Student: The target is a bacterial protein containing a mannose-6-phosphate isomerase type II C-terminal domain: MIVNPNSRLSWQFHNRRKEIWRVYKNSVGIIRSMDNNQNEMEILNEGDIIKFQTEERHRLVGLSDIGVVAEIWIHTDFNNPSDEQDIVRLQDDYSRN

The starting antibody Fv is: VH: EVQLVESGGGLVQPGGSLRLSCAASGFSILYSVMHWVRQAPGKGLEWVASIIPFLRFTSYADSVKGRFTISADTSKNTAYLQMNSLRAEDTAVYYCARSYDLAPAYWGQGTLVTVSS VL: DIQMTQSPSSLSASVGDRVTITCRASQSIINDLAWYQQKPGKAPKLLIYSASKLLSGVPSRFSGSRSGTDFTLTISSLQPEDFATYYCQQYYTFVRTFGQGTKVEIK

The predicted pose of the binder on its target:
């Protein structure tokens, strides 16, 4: 995942996977919550690793530099692995003015 | 059809080194979470280390930090455990495992490491 | 590190008995708990993940439950093949920890 400065990705969650993220380049912000309310942004630095649970809302936020984050999917439904259709987008924007 | 085959166990003197291998088939280890778990004779299970090859992330039990290194060669679909500065208390059967839901789920047969004079 | 305190250390039971094994986490792990069965000379076998979900092929007499930081494995009617050692394990953090095990023996 790549996030540009002053941009942010969708506020979303998944029903059939966990995700593990590691920051590869620069620093990024994250917003996370078990409910739909967006909490205070947390800062992740290069090399930091985090895990999001199933149904945990999450959003990647760009800071002053381009952020690069690697992710893996941890499928949690034995008979129905997660896919692109397992994205529940609660809020999405393409840029901020 | 997930298979994990450990190898490289044996007898080694205290202070010695040994490298264990875990050859995987039926899946790619690149995007997997792989584990080493050990069991001393007559004792319980002890998690040793984990690796996520794609993320270049490793984690270790405090009992082995600084002495053991988990690694992966994705071209051979094989995980490794390099064990240095071995002690008598490292004597155990060492299991390799693949995660499901981040828990060790699919296990190999184990390989015995004996650390003795 | 999260400590997993498992009890009892051993128990004796007869075929047909209801068996209950408990595991307590030293802090919240939500539902990130697994139960394993191990027979002598064999690798552990995953029975239950996510506190209460049975792995495919595990008999329905096995069940898991959670109350806060207390977790329970129940065998509703013990069978001859169920005499084994059982372990809980938390996988909430990247540092995994096992309980010390419970040996279920023939009475």
């Amino acid at each position: 995942m790549i996030v540009n400065p002053n941009s942010r990705l969708s506020w979303q969650f998944h029903n059939r996977r966990k995700e593990i993220w590691r920051v590869y380049k620069n620093s990024v912000g994250i917003i996370r919550s078990m409910d739909n309310n967006q909490n205070e942004m947390e800062i992740l630095n290069e090399g930091d690793i985090i895990k999001f649970q199933t149904e945990e809302r999450h959003r990647l936020v760009g800071l002053s530099d381009i952020g690069v984050v690697a992710e893996i999917w941890i499928h949690t439904d034995f008979n129905n692995p997660s896919d692109e259709q397992d994205i529940v987008r609660l809020q999405d924007d393409y840029s901020r003015n | 059809e997930v298979q994990l085959v450990e190898s490289g166990g044996g007898l080694v003197q205290p202070g010695g080194s040994l490298r264990l291998s875990c050859a995987a088939s039926g899946f790619s280890i690149l995007y997997s979470v792989m584990h080493w778990v050990r069991q001393a004779p007559g004792k319980g299970l002890e998690w040793v280390a984990s690796i996520i090859p794609f993320l270049r992330f490793t984690s270790y039990a405090d009992s082995v930090k600084g002495r053991f290194t988990i690694s992966a060669d994705t071209s051979k679909n094989t995980a490794y455990l390099q064990m240095n500065s071995l002690r008598a208390e490292d004597t155990a059967v060492y299991y390799c495992a693949r995660s499901y839901d981040l828990a060790p789920a699919y296990w190999g047969q184990g390989t015995l490491v004996t650390v003795s004079s | 590190d999260i400590q997993m305190t498992q009890s009892p250390s051993s128990l004796s039971a007869s075929v047909g008995d209801r068996v209950t094994i408990t595991c307590r986490a030293s802090q919240s792990i939500i539902n990130d708990l697994a139960w394993y069965q191990q027979k002598p000379g064999k690798a552990p076998k995953l029975l239950i993940y996510s506190a209460s979900k049975l792995l495919s092929g595990v008999p329905s007499r096995f069940s898991g439950s959670r109350s806060g930081t207390d977790f329970t494995l129940t065998i509703s009617s013990l069978q001859p093949e169920d005499f084994a050692t059982y372990y809980c394990q938390q996988y909430y953090t990247f540092v995994r920890t096992f309980g010390q095990g419970t040996k279920v023996e023939i009475k």

Where do they meet?

Tutor: On target strands carrying hydrophobic I20, I49, I72 and I74 alongside basic K18, R22 and K51, and on loops bearing Q53 and T76 to N79. H: and L: mark the antibody's heavy and light chains, each numbered sequentially; unprefixed residues are the target's. Every structure and binding outcome here is computed, not measured.

Student: H:L55 packs on I20, R22 and A70 to I72, H:Y100 on T76 and F78, and H:L102 on I20, K51 and I74; L:Y91 grazes K18 and K51. Should H:L55Y + H:Y100K + H:L102Y + L:Y91R keep, gain or lose binding?

Tutor: It is likely to lose a great deal, and no reliable pose emerges. Tyrosines may crowd the leucines' sites, and added positive charge may repel the lysines. The start remains our reference.

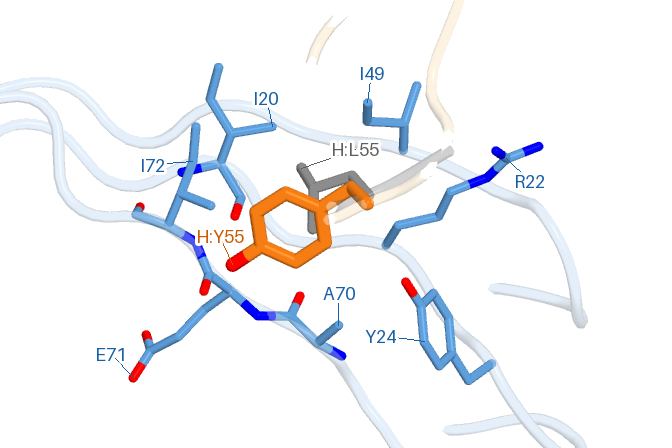
H:L55Y overlaid on the earlier pose near I20, R22 and I72, with old side chains gray, new ones orange and target residues blue. Each close-up shows one of several predicted models, with close polar atoms joined by dashes; the discussion ignores those that don't recur across predictions.

Student: H:Y100 also hydrogen-bonds to the T76 and F78 backbone. Does H:Y100F alone do anything to binding?

Tutor: Yes, it is predicted to strengthen it, and becomes the reference. The phenylalanine packs along H75 to F78, while L:Y49 gains packing and a hydrogen bond to F78's backbone. Dropping the hydroxyl probably lets the ring settle more snugly.

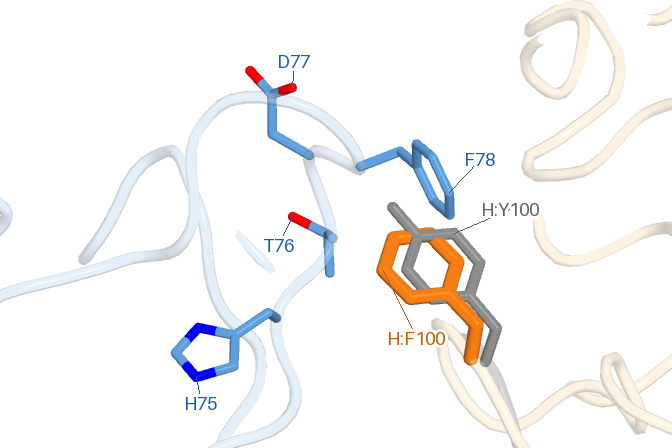
H:Y100F beside H75 to F78.

Student: L:D32 forms salt bridges with K18 and K51 and hydrogen-bonds to Q53. Classify H:F100L + H:L102R + L:D32N + L:Y91R, which also replaces that ring, the leucine on I74 and the tyrosine near the lysines.

Tutor: Predicted binding is greatly decreased, with no dependable pose. Removing an acid and adding arginines near lysines plausibly causes repulsion, though no substitution is isolated.

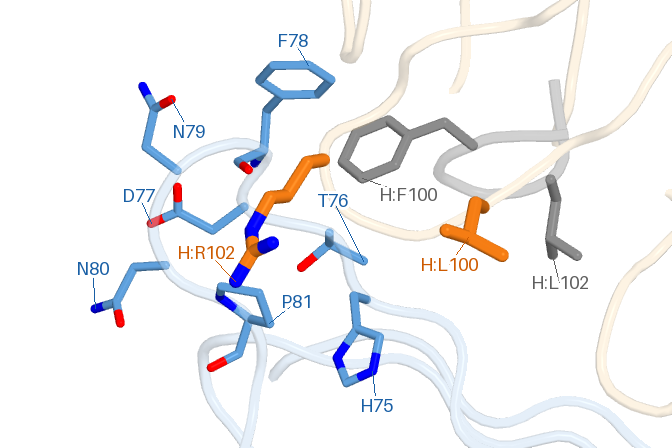
H:F100L + H:L102R overlaid on the earlier pose near H75 to P81.

Student: L:I30 rests against Q53. Is L:I30L favourable?

Tutor: It is neutral in the prediction, so the reference stays. Leucine also packs on Q53, which seems indifferent to the branching.

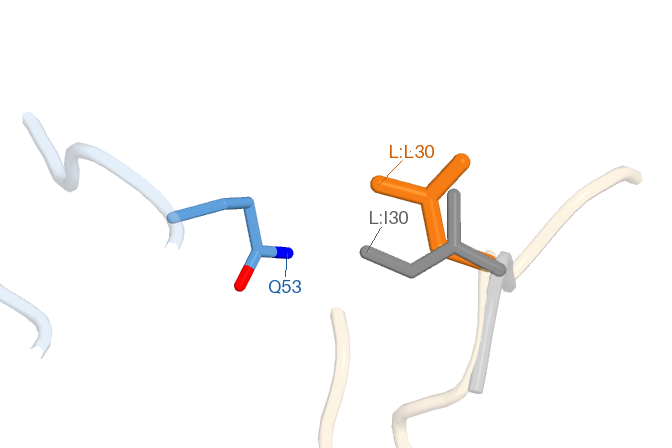
L:I30L beside Q53.

Student: H:F54 packs on I72, its backbone bonding to Y24; H:D101 pairs with K18 and touches T76; L:Y49 holds F78; L:T93 brushes K51. What is expected of H:F54K + H:D101E + L:Y49R + L:T93Q?

Tutor: It is likely to lose binding. H:K54 and L:Q93 make much the same contacts as before, but H:E101 lacks the salt bridge, L:R49 leaves F78, and H:F100 slips off H75 to D77. The longer acid may fit poorly despite its matching charge.

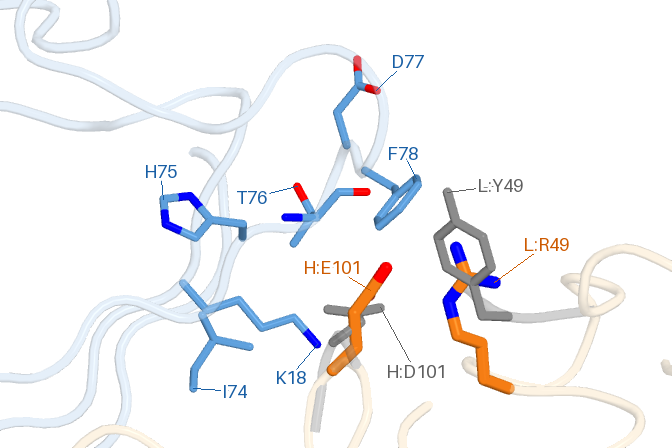
H:D101E + L:Y49R near K18 and I74 to F78.

Student: H:F100 lies along H75 to F78. Does H:F100S make any difference?

Tutor: Yes, it sharply weakens modelled binding. Serine reaches only F78, and L:Y49's hydrogen bond and L:S56's packing there disappear. The ring's bulk appears to support its neighbours' contacts too.

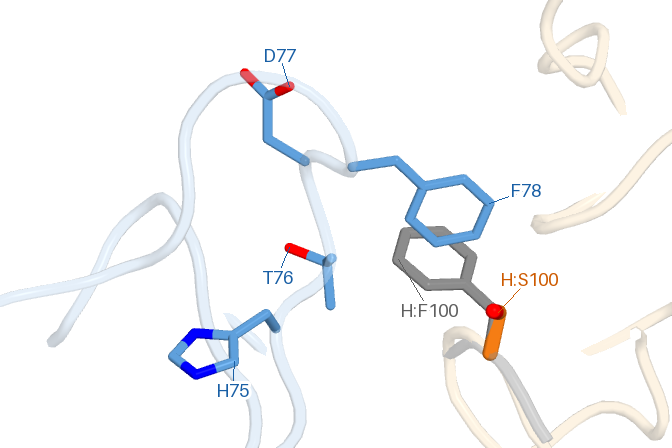
H:F100S beside H75 to F78.

Student: H:D101 pairs with K18, and L:Y92 bonds to K51 through its backbone. How would you classify H:D101L + L:Y92F?

Tutor: Greatly decreased, by prediction. L:F92 retains the backbone bond, whereas H:L101 touches T76 without the salt bridge, and H:F100 again leaves H75 to D77. That points toward the missing aspartate, without proving it.

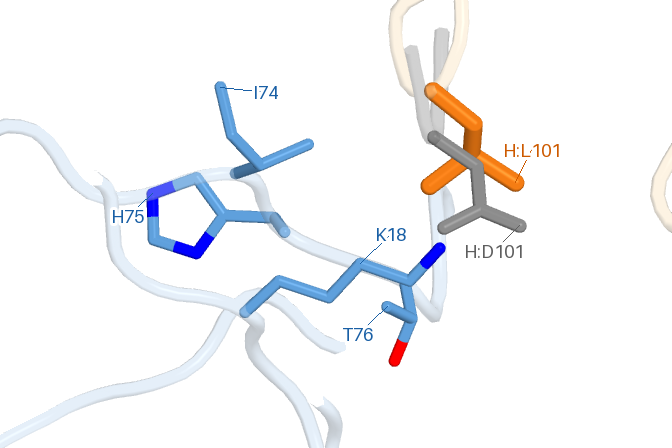
H:D101L near K18 and I74 to T76.

Student: H:F54 and H:L55 share I72, while L:Y49 and L:L55 share F78. Is H:F54Y + H:L55H + L:Y49P + L:L55Y a favourable change?

Tutor: No, it is predicted to be strongly unfavourable, and its pose is uncertain. Polar histidine may suit the isoleucine patch badly, and proline could distort the light framework.

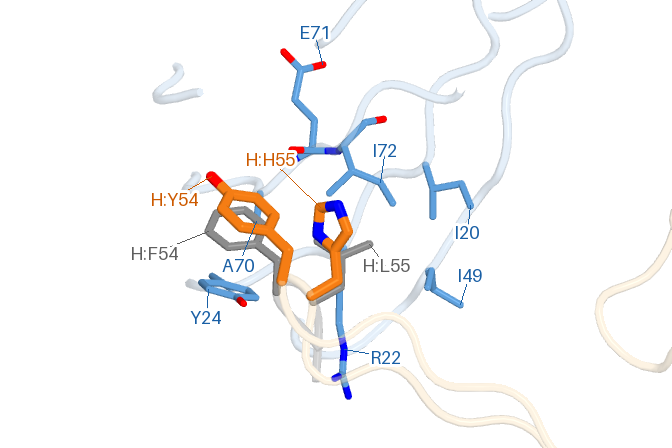
H:L55H + H:F54Y overlaid on the earlier pose near I20, R22, Y24 and I72.

Student: H:I52 touches I20 and I72, H:F54 touches I72, and L:Y49 and L:S56 touch F78. Would H:I52L + H:F54G + L:Y49R + L:S56L keep, gain or lose binding?

Tutor: It is likely to keep it, leaving the reference unchanged. H:L52 preserves the packing, but the other replaced positions largely disengage, and H:F100 and H:L102 shed some contacts. New ones may compensate, including H:L55's backbone to Y24 and H:F57 on R22.

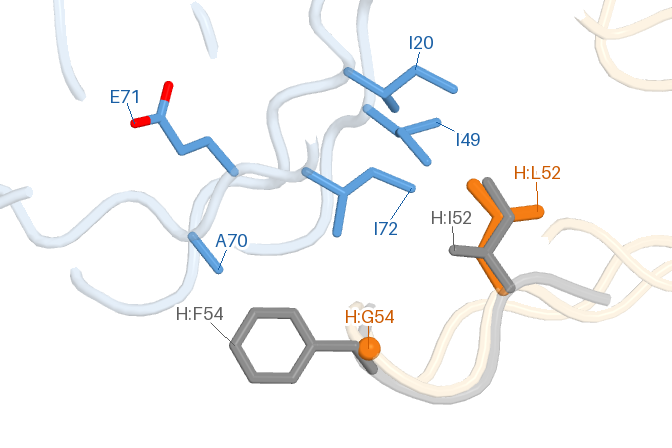
H:I52L + H:F54G near I20, I49 and I72.

Student: H:A103 has no lasting contact with the target. Does H:A103S do anything?

Tutor: Not really; it is computed to be neutral and is set aside. Serine finds no steady partner either.

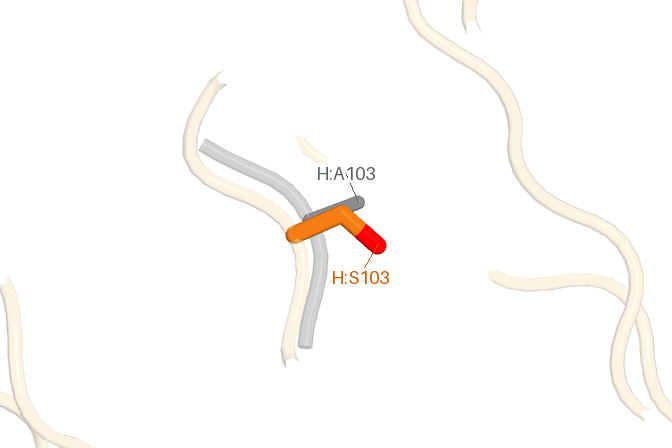
H:A103S, with no target residue close enough to draw.

Student: Classify L:I30S, which shrinks the side chain resting on Q53.

Tutor: Predicted binding is unchanged, and so is the reference. Serine hardly reaches Q53, suggesting that this packing contributes little.

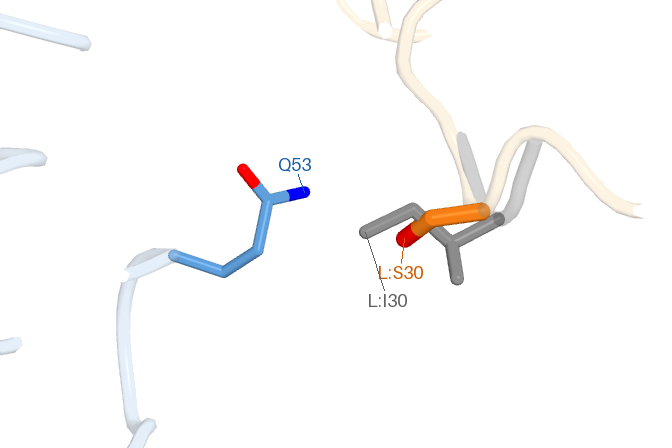
L:I30S beside Q53.

Student: H:I52 spans I20 and I72. Is H:I52Y favourable?

Tutor: Neither favourable nor harmful in the model, so isoleucine stays. Tyrosine keeps I20 and loses I72, while H:F54 picks up A70. The neighbourhood apparently adjusts to a ring.

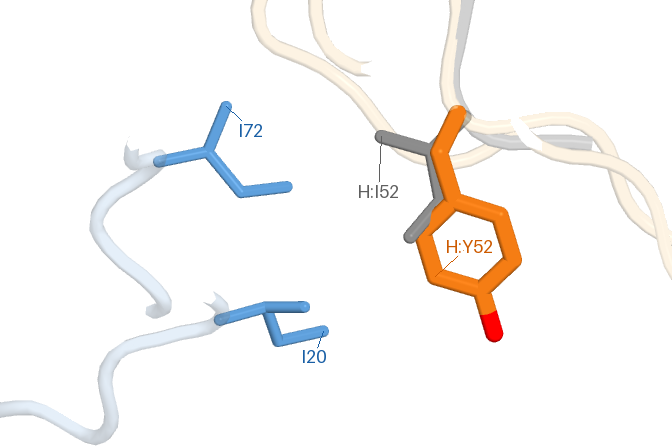
H:I52Y beside I20 and I72.

Student: H:Y106 skims F78, and L:I30 sits on Q53. What should H:Y106R + L:I30L do to binding?

Tutor: It is likely to keep it, and is not carried forward. Arginine makes no stable contact and leucine still meets Q53. Both positions look peripheral.

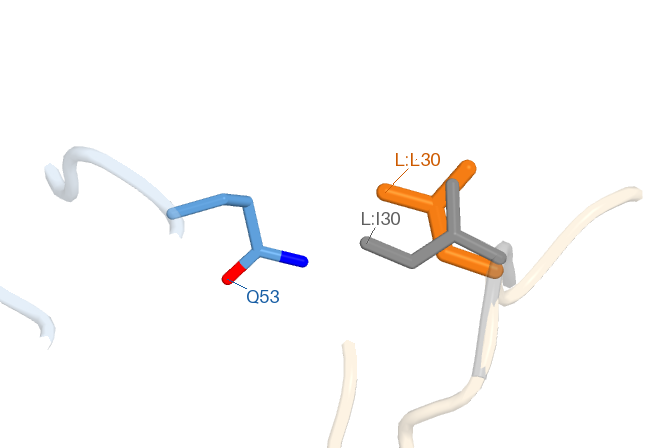
L:I30L beside Q53.

Student: Does H:I52M + H:D101Y, replacing the contacts with I20 and I72 and the partner of K18, affect binding?

Tutor: Yes, it is predicted to weaken it severely, leaving no trustworthy pose. Since H:I52 tolerates other replacements, I suspect the swap of a small acid for a bulky ring.

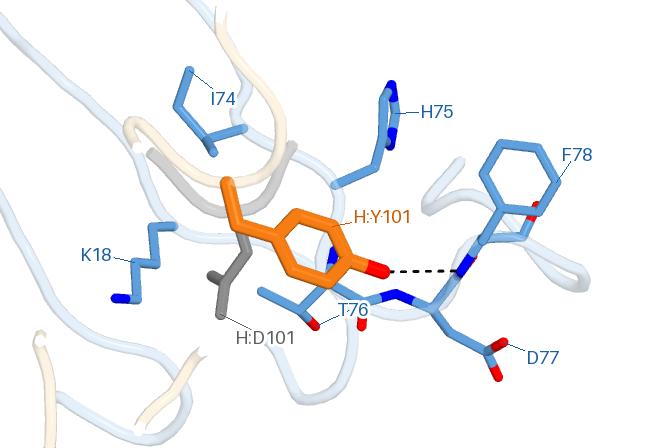
H:D101Y overlaid near K18 and I74 to F78.

Student: H:F54 covers I72, and L:Y91 only grazes K18 and K51. Classify H:F54Y + L:Y91N.

Tutor: Increased, as modelled, making this the reference. H:Y54 keeps the old contacts, L:N91's backbone bonds to K51, and L:K53 bonds to T76's backbone, though H:F100 loses D77 and H:L102 loses I20. A smaller polar residue may suit the lysines, but that K51 bond also appears in weaker variants, and neither substitution can be credited alone.

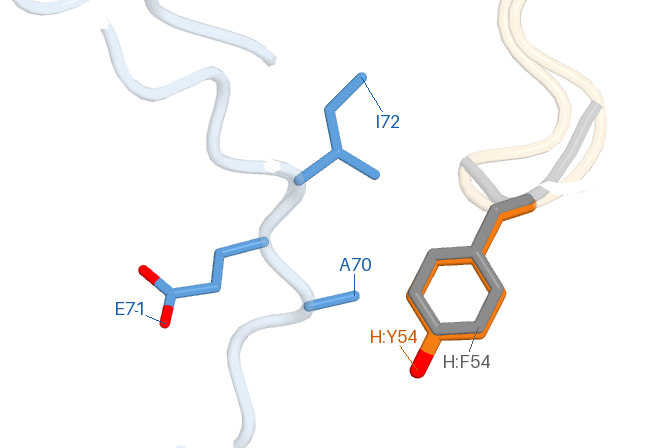
H:F54Y beside A70 to I72.

Student: H:Y31 just brushes I72, while H:S32, H:P53 and L:A51 make no steady contact. Is H:Y31R + H:S32E + H:P53V + L:A51G favourable?

Tutor: Yes, it is predicted to be, and becomes the reference. H:R31 only skims E71, and the others stay clear of the target. H:L102 regains I20, while H:Y54 loses its bond to Y24. These contacts do not explain the gain; altered loop shape might.

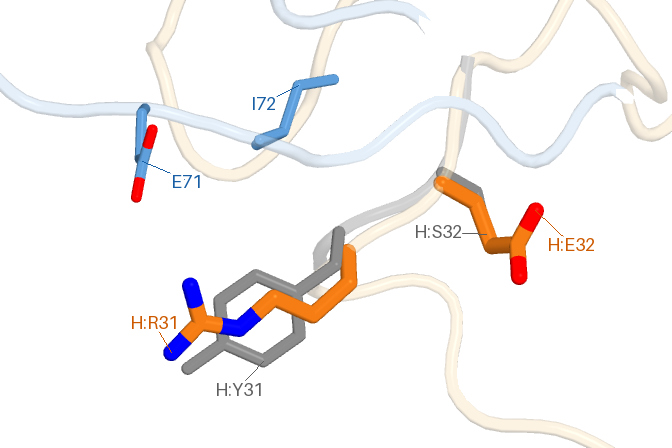
H:Y31R + H:S32E near E71 and I72.

Student: H:D101 still pairs with K18, and L:F94 packs on I20 and I49. Should H:D101G + L:F94Y keep, gain or lose binding?

Tutor: It is likely to lose binding. Glycine forms no salt bridge and scarcely meets I74 and H75, while L:Y94 keeps only I49. H:Y54 recovers Y24, but H:L102 leaves I20, H:F100 leaves T76, and L:D32 loses its bridge to K51. Either substitution could be loosening the interface.

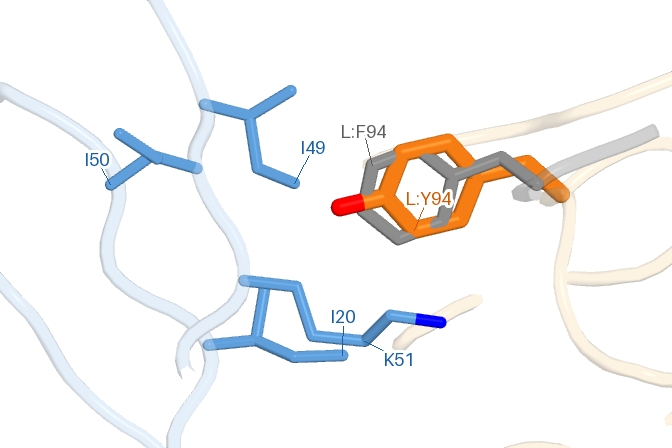
L:F94Y near I20, I49 and K51.

Student: Which design is best overall?

Tutor: The one carrying H:Y100F, H:F54Y + L:Y91N, and H:Y31R + H:S32E + H:P53V + L:A51G. It is predicted to bind far better than the start, with a confidently modelled interface: VH: EVQLVESGGGLVQPGGSLRLSCAASGFSILREVMHWVRQAPGKGLEWVASIIVYLRFTSYADSVKGRFTISADTSKNTAYLQMNSLRAEDTAVYYCARSFDLAPAYWGQGTLVTVSS VL: DIQMTQSPSSLSASVGDRVTITCRASQSIINDLAWYQQKPGKAPKLLIYSGSKLLSGVPSRFSGSRSGTDFTLTISSLQPEDFATYYCQQNYTFVRTFGQGTKVEIK

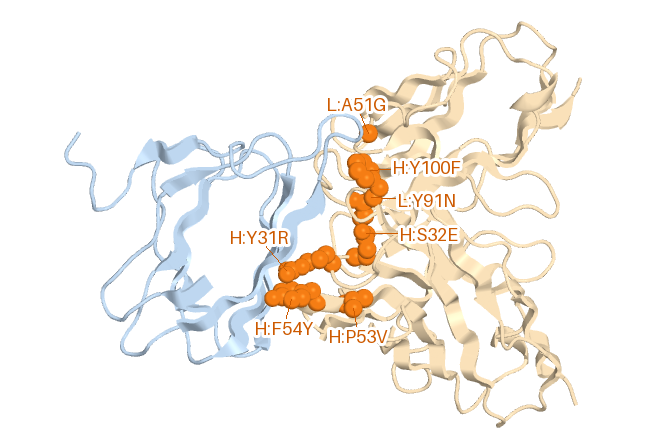
The final complex, target pale blue and binder pale orange, with side chains that differ from the start as orange spheres.

Student: What does this target want from a binder?

Tutor: The predictions favour a nonpolar ring against H75 to F78. The evidence is cleanest here: at H:100, phenylalanine beats tyrosine, and serine does far worse.

They also favour aspartates facing the lysines, H:D101 at K18 and L:D32 at K18 and K51. Every variant replacing either loses predicted binding, even with glutamate at H:101, although all carry other substitutions.

Over I20, I49, I72 and I74, the favoured designs keep hydrophobic cover from H:L55, H:L102, H:F57 and L:F94, with backbone hydrogen bonds to R22 and K51. H:I52 and L:I30 allow more freedom.

The models discourage shrinking the H:100 ring and removing those acids. More tentatively, since these changes come only in combinations, avoid arginine at L:91 beside the lysines, and bulkier or polar replacements for H:L55 and H:L102.